User: The target is a bacterial ADP-ribosylglycohydrolase family protein, possibly a single domain of it: MEVCYEGSKDRQIDSNKRRACVGPVGWAFDTIEDVLVYAKCSAECTHNHPEGIKGAQATALCVLMGRKGLSKEEIRSEISARFGYNLNFTCDEIRNTYKWGGTCQDTVPQAIVAFLDGNNFEDCIRNAVSIGGDSDTIACITGSIAEAYYGVPEELYVEAFNRLTPHFKNVVTEFEEKFGNNIL

The starting design is a minibinder of 68 residues: MSYEELLALLFSIRGRGAETEEELEEIFVRLMEAISNNSDDDDVDPEMVEIIRREMRGLLVVWLIRHG

Backbone model:
């Protein structure tokens, strides 16, 4: 694991947020090789930071492995071995000792552990939010992996829809009418 | 739209879990516009539409949990 990019934290924070969008790569491709290649290509389009590329690849690979039905222990082993991340901790352990100002490289391992510790989609996201720090980025990464592994609960989607402003409800309704499965 | 164009679009959109409902709505509108502007039977891959649909639903639920 390389040292923190302290002199470029703003750029690294932007890279981490963009890495939250690489979940689609894990869905679009069916082999580890393709997922790794295309996740790297996607990360390189913004900033060519080695830790940023590594995070994008790890996230996309977790999505592939999750949708393919691999167990959480298989995912933990593969990601640890391939990327050198330490994933042998729990959310409880880091929540109690997390120090704001840690390295940006911690975001992806924390998001993966938030997923690994969860018992369902919602639990994974609540883990990610509870860690602190850049929790919106962590929750987006965790959410991408949890969606692939657990699916998005329809009940939560309907609840989210019902809380939207009238204008936003219309936008979502139009999407579901044109492209959806008539869940709403 | 090609996979590469879709990935570039998705990567260019702020997926950081939106600070406000308006920001989340903008993400949805941009994705829907991309599909609509390029959608006809010959140009739109159904797998790509499903990937985008999955992403939009996930973003809504993550936003609910973060703010609910």
């Amino acid at each position: 694991m390389e040292v923190c990019y302290e002199g470029s934290k703003d750029r690294q924070i932007d890279s981490n947020k963009r890495r939250a969008c690489v979940g689609p790569v894990g869905w679009a491709f069916d082999t580890i090789e393709d997922v790794l290649v295309y996740a790297k290509c996607s990360a390189e389009c913004t900033h060519n930071h080695p830790e940023g590329i590594k995070g994008a690849q790890a996230t996309a690979l977790c999505v592939l492995m999750g949708r393919k039905g691999l167990s959480k222990e298989e995912i933990r082993s593969e990601i640890s071995a391939r990327f050198g991340y330490n994933l042998n901790f729990t959310c409880d352990e880091i929540r109690n000792t997390y120090k704001w100002g840690g390295t940006c490289q911690d975001t992806v391992p924390q998001a993966i552990v938030a997923f690994l510790d969860g018992n369902n989609f919602e639990d994974c996201i609540r883990n990610a939010v509870s860690i602190g720090g850049d929790s919106d980025t962590i929750a987006c990464i965790t959410g991408s992996i949890a969606e692939a592994y657990y699916g998005v609960p329809e009940e939560l989607y309907v609840e989210a829809f019902n809380r939207l402003t009238p204008h936003f409800k219309n936008v979502v309704t139009e999407f579901e009418e044109k492209f959806g499965n008539n869940i709403l | 739209m090609s996979y590469e164009e879709l990935l570039a679009l998705l990567f260019s959109i702020r997926g950081r879990g939106a600070e406000t409902e308006e920001e989340l709505e903008e993400i949805f509108v941009r994705l829907m516009e991309a599909i609509s502007n390029n959608s006809d039977d010959d140009d739109v891959d159904p797998e790509m539409v499903e990937i985008i649909r999955r992403e939009m639903r996930g973003l809504l639920v993550v936003w609910l949990i973060r703010h609910g």

Where does it sit?

Reply: Its first helix lies against the target stretch from R18 to F29. The second follows a largely hydrophobic surface that includes target F168, V171, F175 and F179. The third reaches from target W27 past Y157 to I125 and D136. All structures and binding effects here are computed, so however plausible they seem, none is a measurement.

User: What happens with F11Y, I13L and G15M in the first helix?

Reply: F11 rests against target R18, V22 and S42, binder I13 has no stable contact, and G15 grazes target C21. Together the edits are predicted to be neutral, so the start remains the running best. Y11 hydrogen-bonds to the target R18 backbone, M15 meets target K17 and R18, and L13 stays unengaged. The new interactions may simply offset those given up.

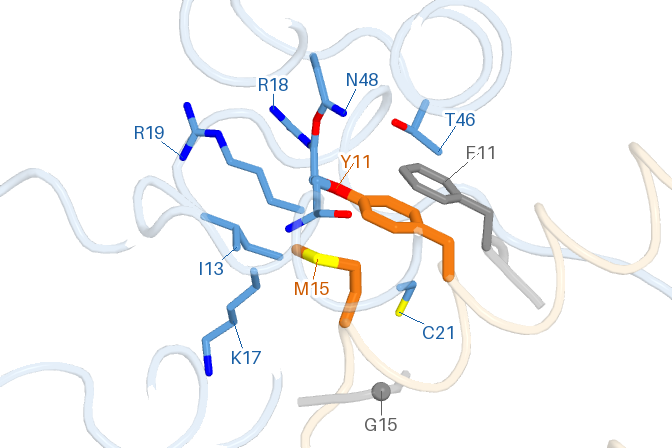
F11Y and G15M near target K17, R18, C21 and T46, with old side chains gray, new ones orange and target residues blue. The close-ups each come from a single predicted structure, whose polar contacts are dashed; the text goes by what most predictions agree on, which may be fewer bonds.

User: And S36T, in the second helix?

Reply: S36 only brushes target K178 and F179. Predicted binding is essentially unchanged, and the edit is not kept. T36 still skims target K178, so its extra methyl group probably finds little to do.

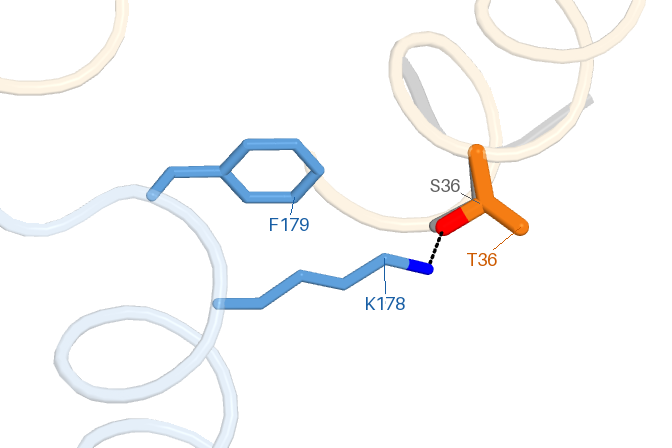
S36T beside target K178 and F179.

User: What about E47R, R53L and L64M, all in the third helix?

Reply: E47 has no lasting partner, R53 leans on target F175, and L64 lies against target E159, A160 and R163. This variant brings a predicted gain and becomes the running best. R47 forms a salt bridge with target D30 and a hydrogen bond to the W27 backbone, despite the like-charged target R67 nearby. L53 covers target F175, F179 and G180, while M64 keeps the leucine's partners. Charge pairing and hydrophobic packing could both contribute, but their effects cannot be separated.

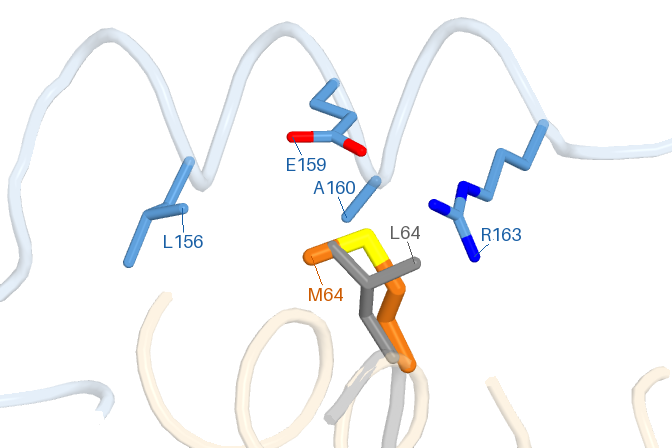
L64M with target L156, E159, A160 and R163.

User: How does V29E fare?

Reply: V29, in the second helix, touches target V171. The edit is predicted to weaken binding. E29 still reaches that valine, but a carboxylate is probably a poorer neighbor for a nonpolar side chain. Elsewhere, binder F28 loses contact with target F175.

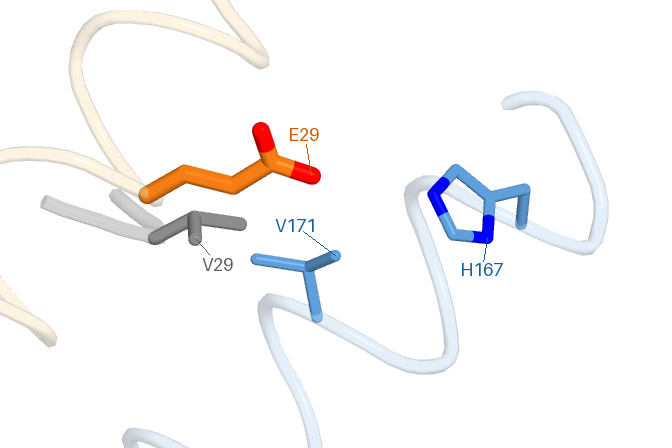
V29E beside target H167 and V171.

User: Suppose E19A, F28R and R54L come together.

Reply: Loop residue E19 sits near the like-charged target D136, F28 nestles against target F168, V172 and F175, and R54 contacts target W27 and pairs with E147. The result is a large predicted loss, with no reliable bound arrangement from which to read contacts. Putting a charge in the hydrophobic patch is a plausible cause, as is removing the salt bridge.

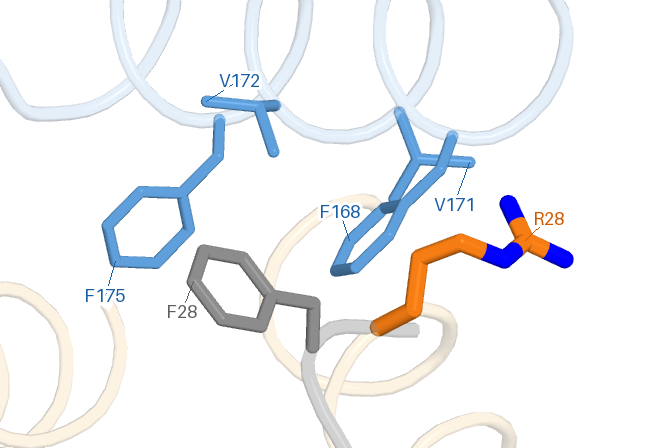
F28R, overlaid on the earlier design's pose, among target F168, V171, V172 and F175.

User: What does I51K do?

Reply: I51, in the third helix, lies on target W27 and A28. Lysine here is predicted to be harmful. It gains a hydrogen bond to the target W27 backbone but gives up A28, which suggests that compact nonpolar packing is worth more at this spot.

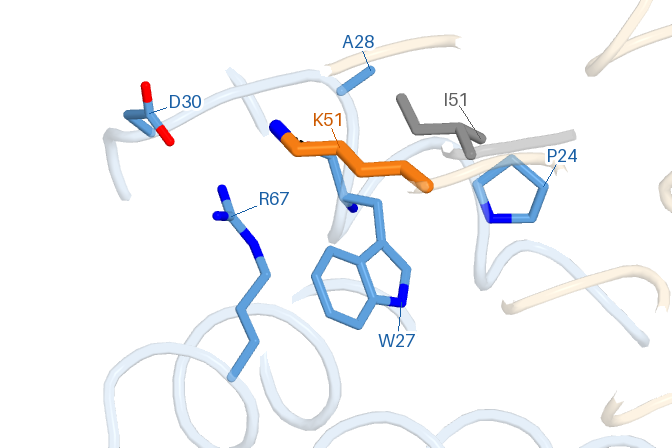
I51K near target P24, W27, A28 and D30.

User: And L7Q, F11L and R57F?

Reply: L7 touches target P24 and V25, and F11 meets target C21, V22 and S42. R57 lies along target Y157 and I183, with a salt bridge to E176 and a hydrogen bond to N181. The combination is predicted to diminish binding sharply, and the variant cannot be placed on the target with confidence. Phenylalanine cannot supply arginine's polar bonds, and the first helix loses hydrophobic bulk; either might matter.

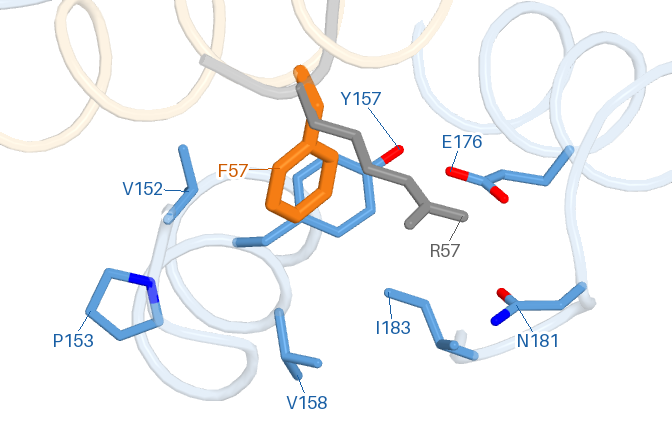
R57F, superimposed on the earlier design's pose, with target Y157, E176, N181 and I183.

User: What about L60V?

Reply: From the third helix, L60 reaches target Y157, A160, L164 and F168. Valine is predicted to be deleterious. It retains only Y157 and A160, apparently being too short to span the patch, and it is also generally less suited to helices.

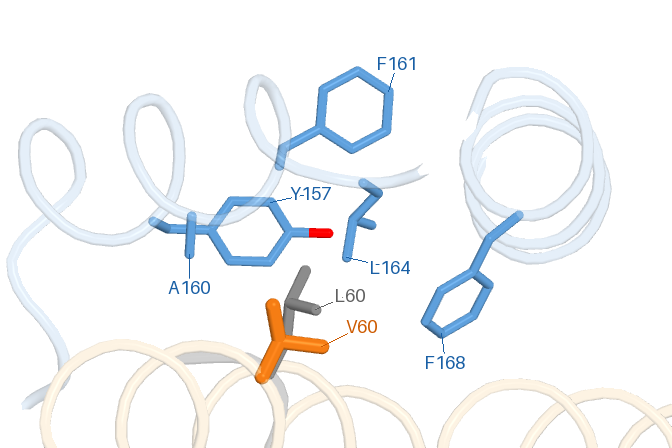
L60V among target Y157, A160, L164 and F168.

User: What comes of G15S?

Reply: G15, at the end of the first helix, makes only glancing contact with target D14, K17 and C21. Serine is predicted to strengthen binding and joins the running best. S15 settles against target R18, while binder L7 picks up target A28 and binder I52 picks up target F179. Replacing a flexible glycine may steady the helix as well as add a contact.

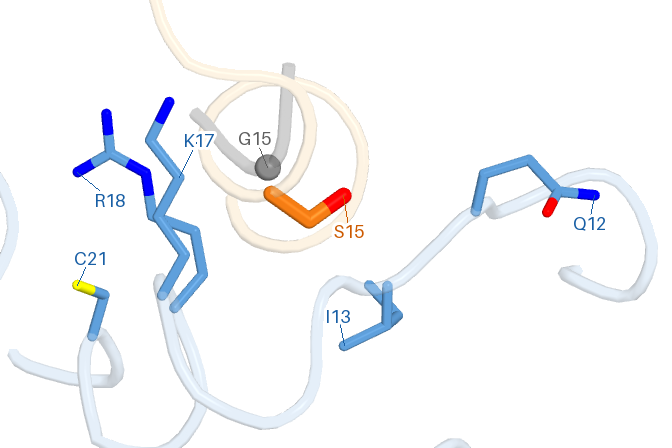
G15S near target K17, R18 and C21.

User: And S12R, in the same helix?

Reply: S12 just grazes target R11. There is a predicted loss, so serine stays. R12 finds no stable partner, and binder I52 and R57 lose their links to target F179 and N181, respectively. The local contacts do not explain this well.

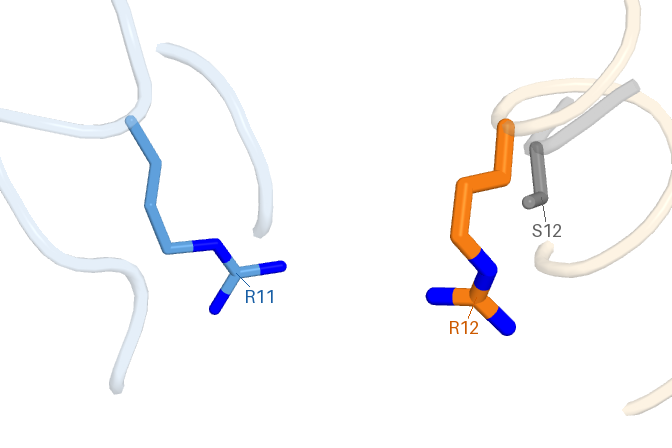
S12R beside target R11.

User: How do L9E, R16E and M56A work out?

Reply: L9 and loop residue R16 have no persistent target contact, while M56 rests on target F175. The set is predicted to diminish binding. E9 remains free, E16 hardly reaches target R18, and A56 still touches F175. Alanine probably covers that ring less fully, though the added negative charge could also be responsible.

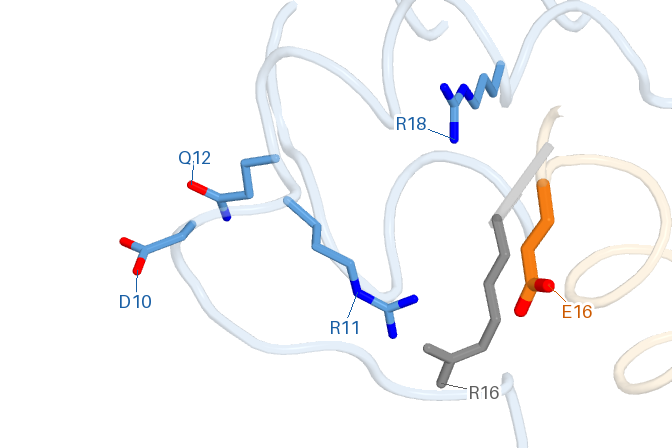
R16E near target D10, R11, Q12 and R18.

User: What about E21D, M32L and G58N?

Reply: E21 hydrogen-bonds to the backbone and side chain of target T165 and touches L164 and F168. M32 lies on target E174 and F175, and G58 brushes target V152. This variant is predicted to be strongly deleterious. D21 loses the hydrogen bonds and scarcely reaches target F168. L32 keeps its partners, and N58 bonds to the target G143 backbone and meets E147. The shorter reach of aspartate is the likeliest explanation, though it is not tested alone.

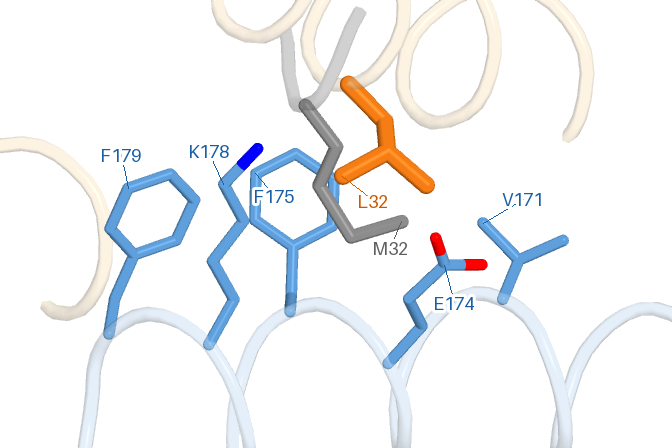
M32L with target V171, E174, F175, K178 and F179.

User: And E25R, I35M and R66H?

Reply: E25 hydrogen-bonds to target H167, I35 touches target F179, and R66 forms a salt bridge with target D136. A large predicted loss follows. Yet R25 keeps the glutamate's contacts, M35 adds target F175, and H66 hydrogen-bonds to target S135 and D136. Those bonds may not make up for the lost salt bridge, or the charge reversal at binder position 25 may be costly. The contacts leave the cause open.

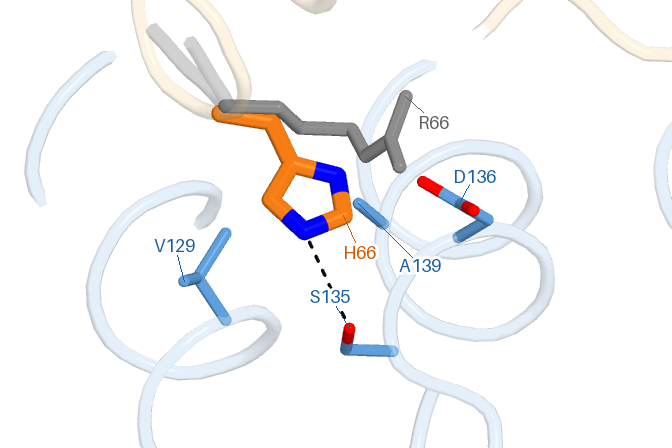
R66H near target V129, S135, D136 and A139.

User: What happens when G58N comes with I35F and V49K?

Reply: I35 and V49 both touch target F179, and G58 is barely within reach of target V152. These edits are predicted to boost binding, and all three enter the running best. F35 spreads over target K178 and F179, and K49 keeps F179. N58 again bonds to the target G143 backbone, now contacting E147 and V152. The broader aromatic surface and the hydrogen bond may both help. Asparagine is evidently tolerated in this setting, which points toward its companions in the earlier variant.

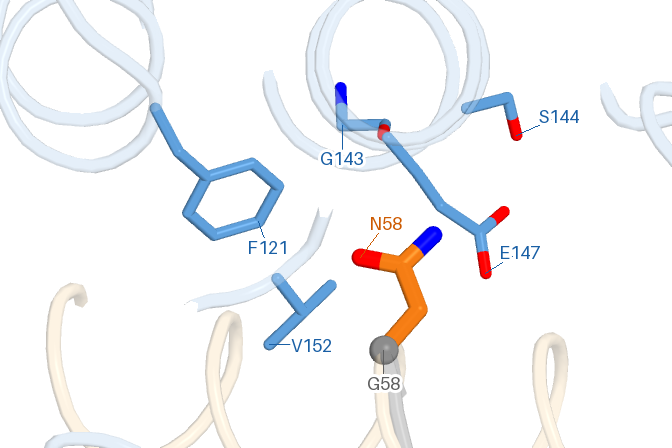
G58N among target F121, G143, S144, E147 and V152.

User: How about L7D, F11M and L60E?

Reply: L7 now lies against target P24, V25, A28 and F29, F11 against target R18, R19, V22 and T46, and L60 against target Y157, A160 and L164. The variant is predicted to weaken binding greatly. D7 trades its packing for a hydrogen bond to target S42, and M11 and E60 make only faint contact. Carboxylates are costly to remove from water, so they probably suit these nonpolar patches poorly, and losing the ring may add to the penalty.

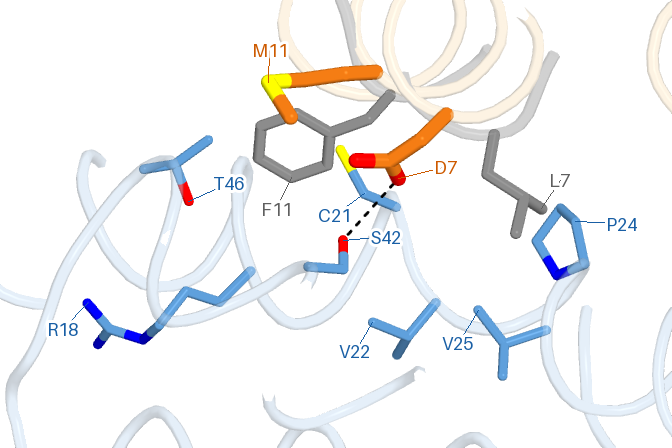
F11M and L7D with target R18, V22, P24, V25, S42 and T46.

User: What do G17P, F28L and R66V do?

Reply: Loop residue G17 skims target R18 and D136, F28 contacts target F168, V172 and F175, and R66 touches target A139 and pairs with D136. Together they are predicted to be very harmful. P17 gains contact with target K17, D136 and C140, but L28 misses target V172, and V66 meets only target V129. A less filled patch, a missing salt bridge and a stiffer loop are all possible reasons.

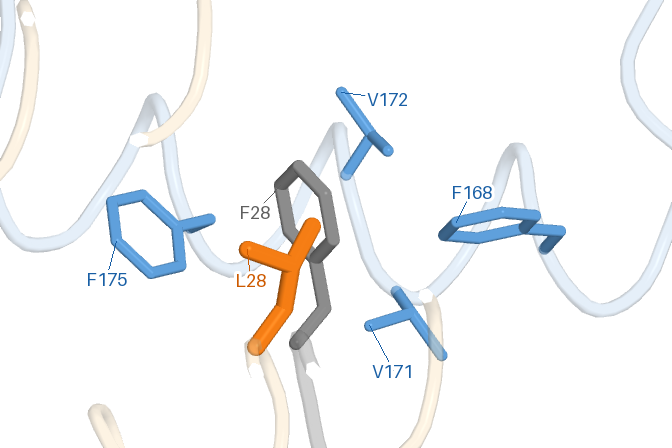
F28L among target F168, V171, V172 and F175.

User: And S12R on the present running best?

Reply: Here S12 has no consistent target contact. This time the edit is predicted to be neutral, and it is not carried forward. R12 also lacks a partner. The earlier predicted loss may depend on the surrounding design, but neither setting favors arginine.

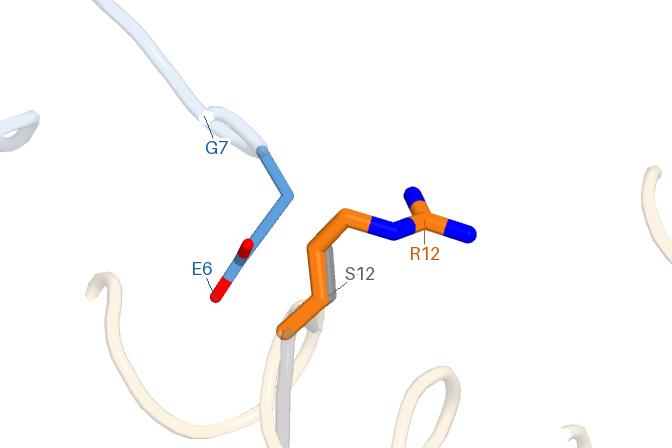
S12R with target E6 and G7.

User: Which design is best overall?

Reply: The one carrying G15S, I35F, E47R, V49K, R53L, G58N and L64M. It shows a large predicted gain over the start, and its interface is modelled with confidence.

Its sequence is: MSYEELLALLFSIRSRGAETEEELEEIFVRLMEAFSNNSDDDDVDPRMKEIILREMRNLLVVWMIRHG

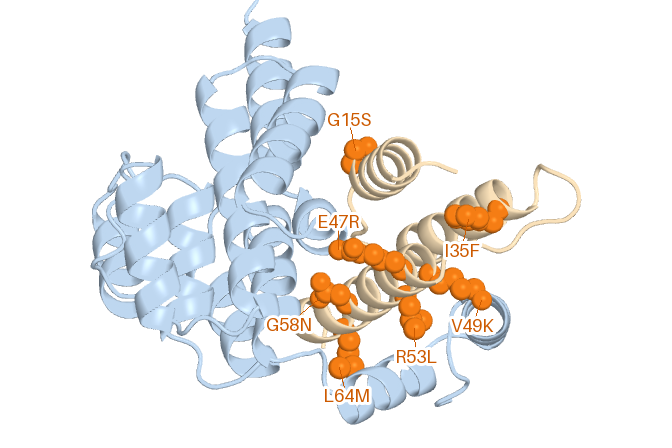
The whole final complex, with the target pale blue, the binder pale orange and side chains that differ from the start as orange spheres.

User: What does this target want from a binder?

Reply: The predictions favor broad hydrophobic contact from all three helices. Single edits give the clearest support: nonpolar V29 against target V171, nonpolar I51 against target W27 and A28, and the reach of leucine at binder position 60. Serine is also preferred to glycine at binder position 15.

Combined edits suggest, less directly, keeping L7 on target P24 and V25, an aromatic ring at binder position 11, F28 against target F168 and V172, and bulky hydrophobic residues such as F35, L53 and M56 around target F175 and F179. The favored polar side chains reach specific partners: binder E21 to target T165, R47 to target D30, R57 to target E176, N58 to the target G143 backbone, and R66 to target D136.

The predictions disfavor charges in place of the nonpolar binder residues at 29 and 51, and probably at 7, 28 and 60, as well as shortening side chains that already reach their partners. In these models, a new hydrogen bond does not reliably repay lost packing or a lost salt bridge.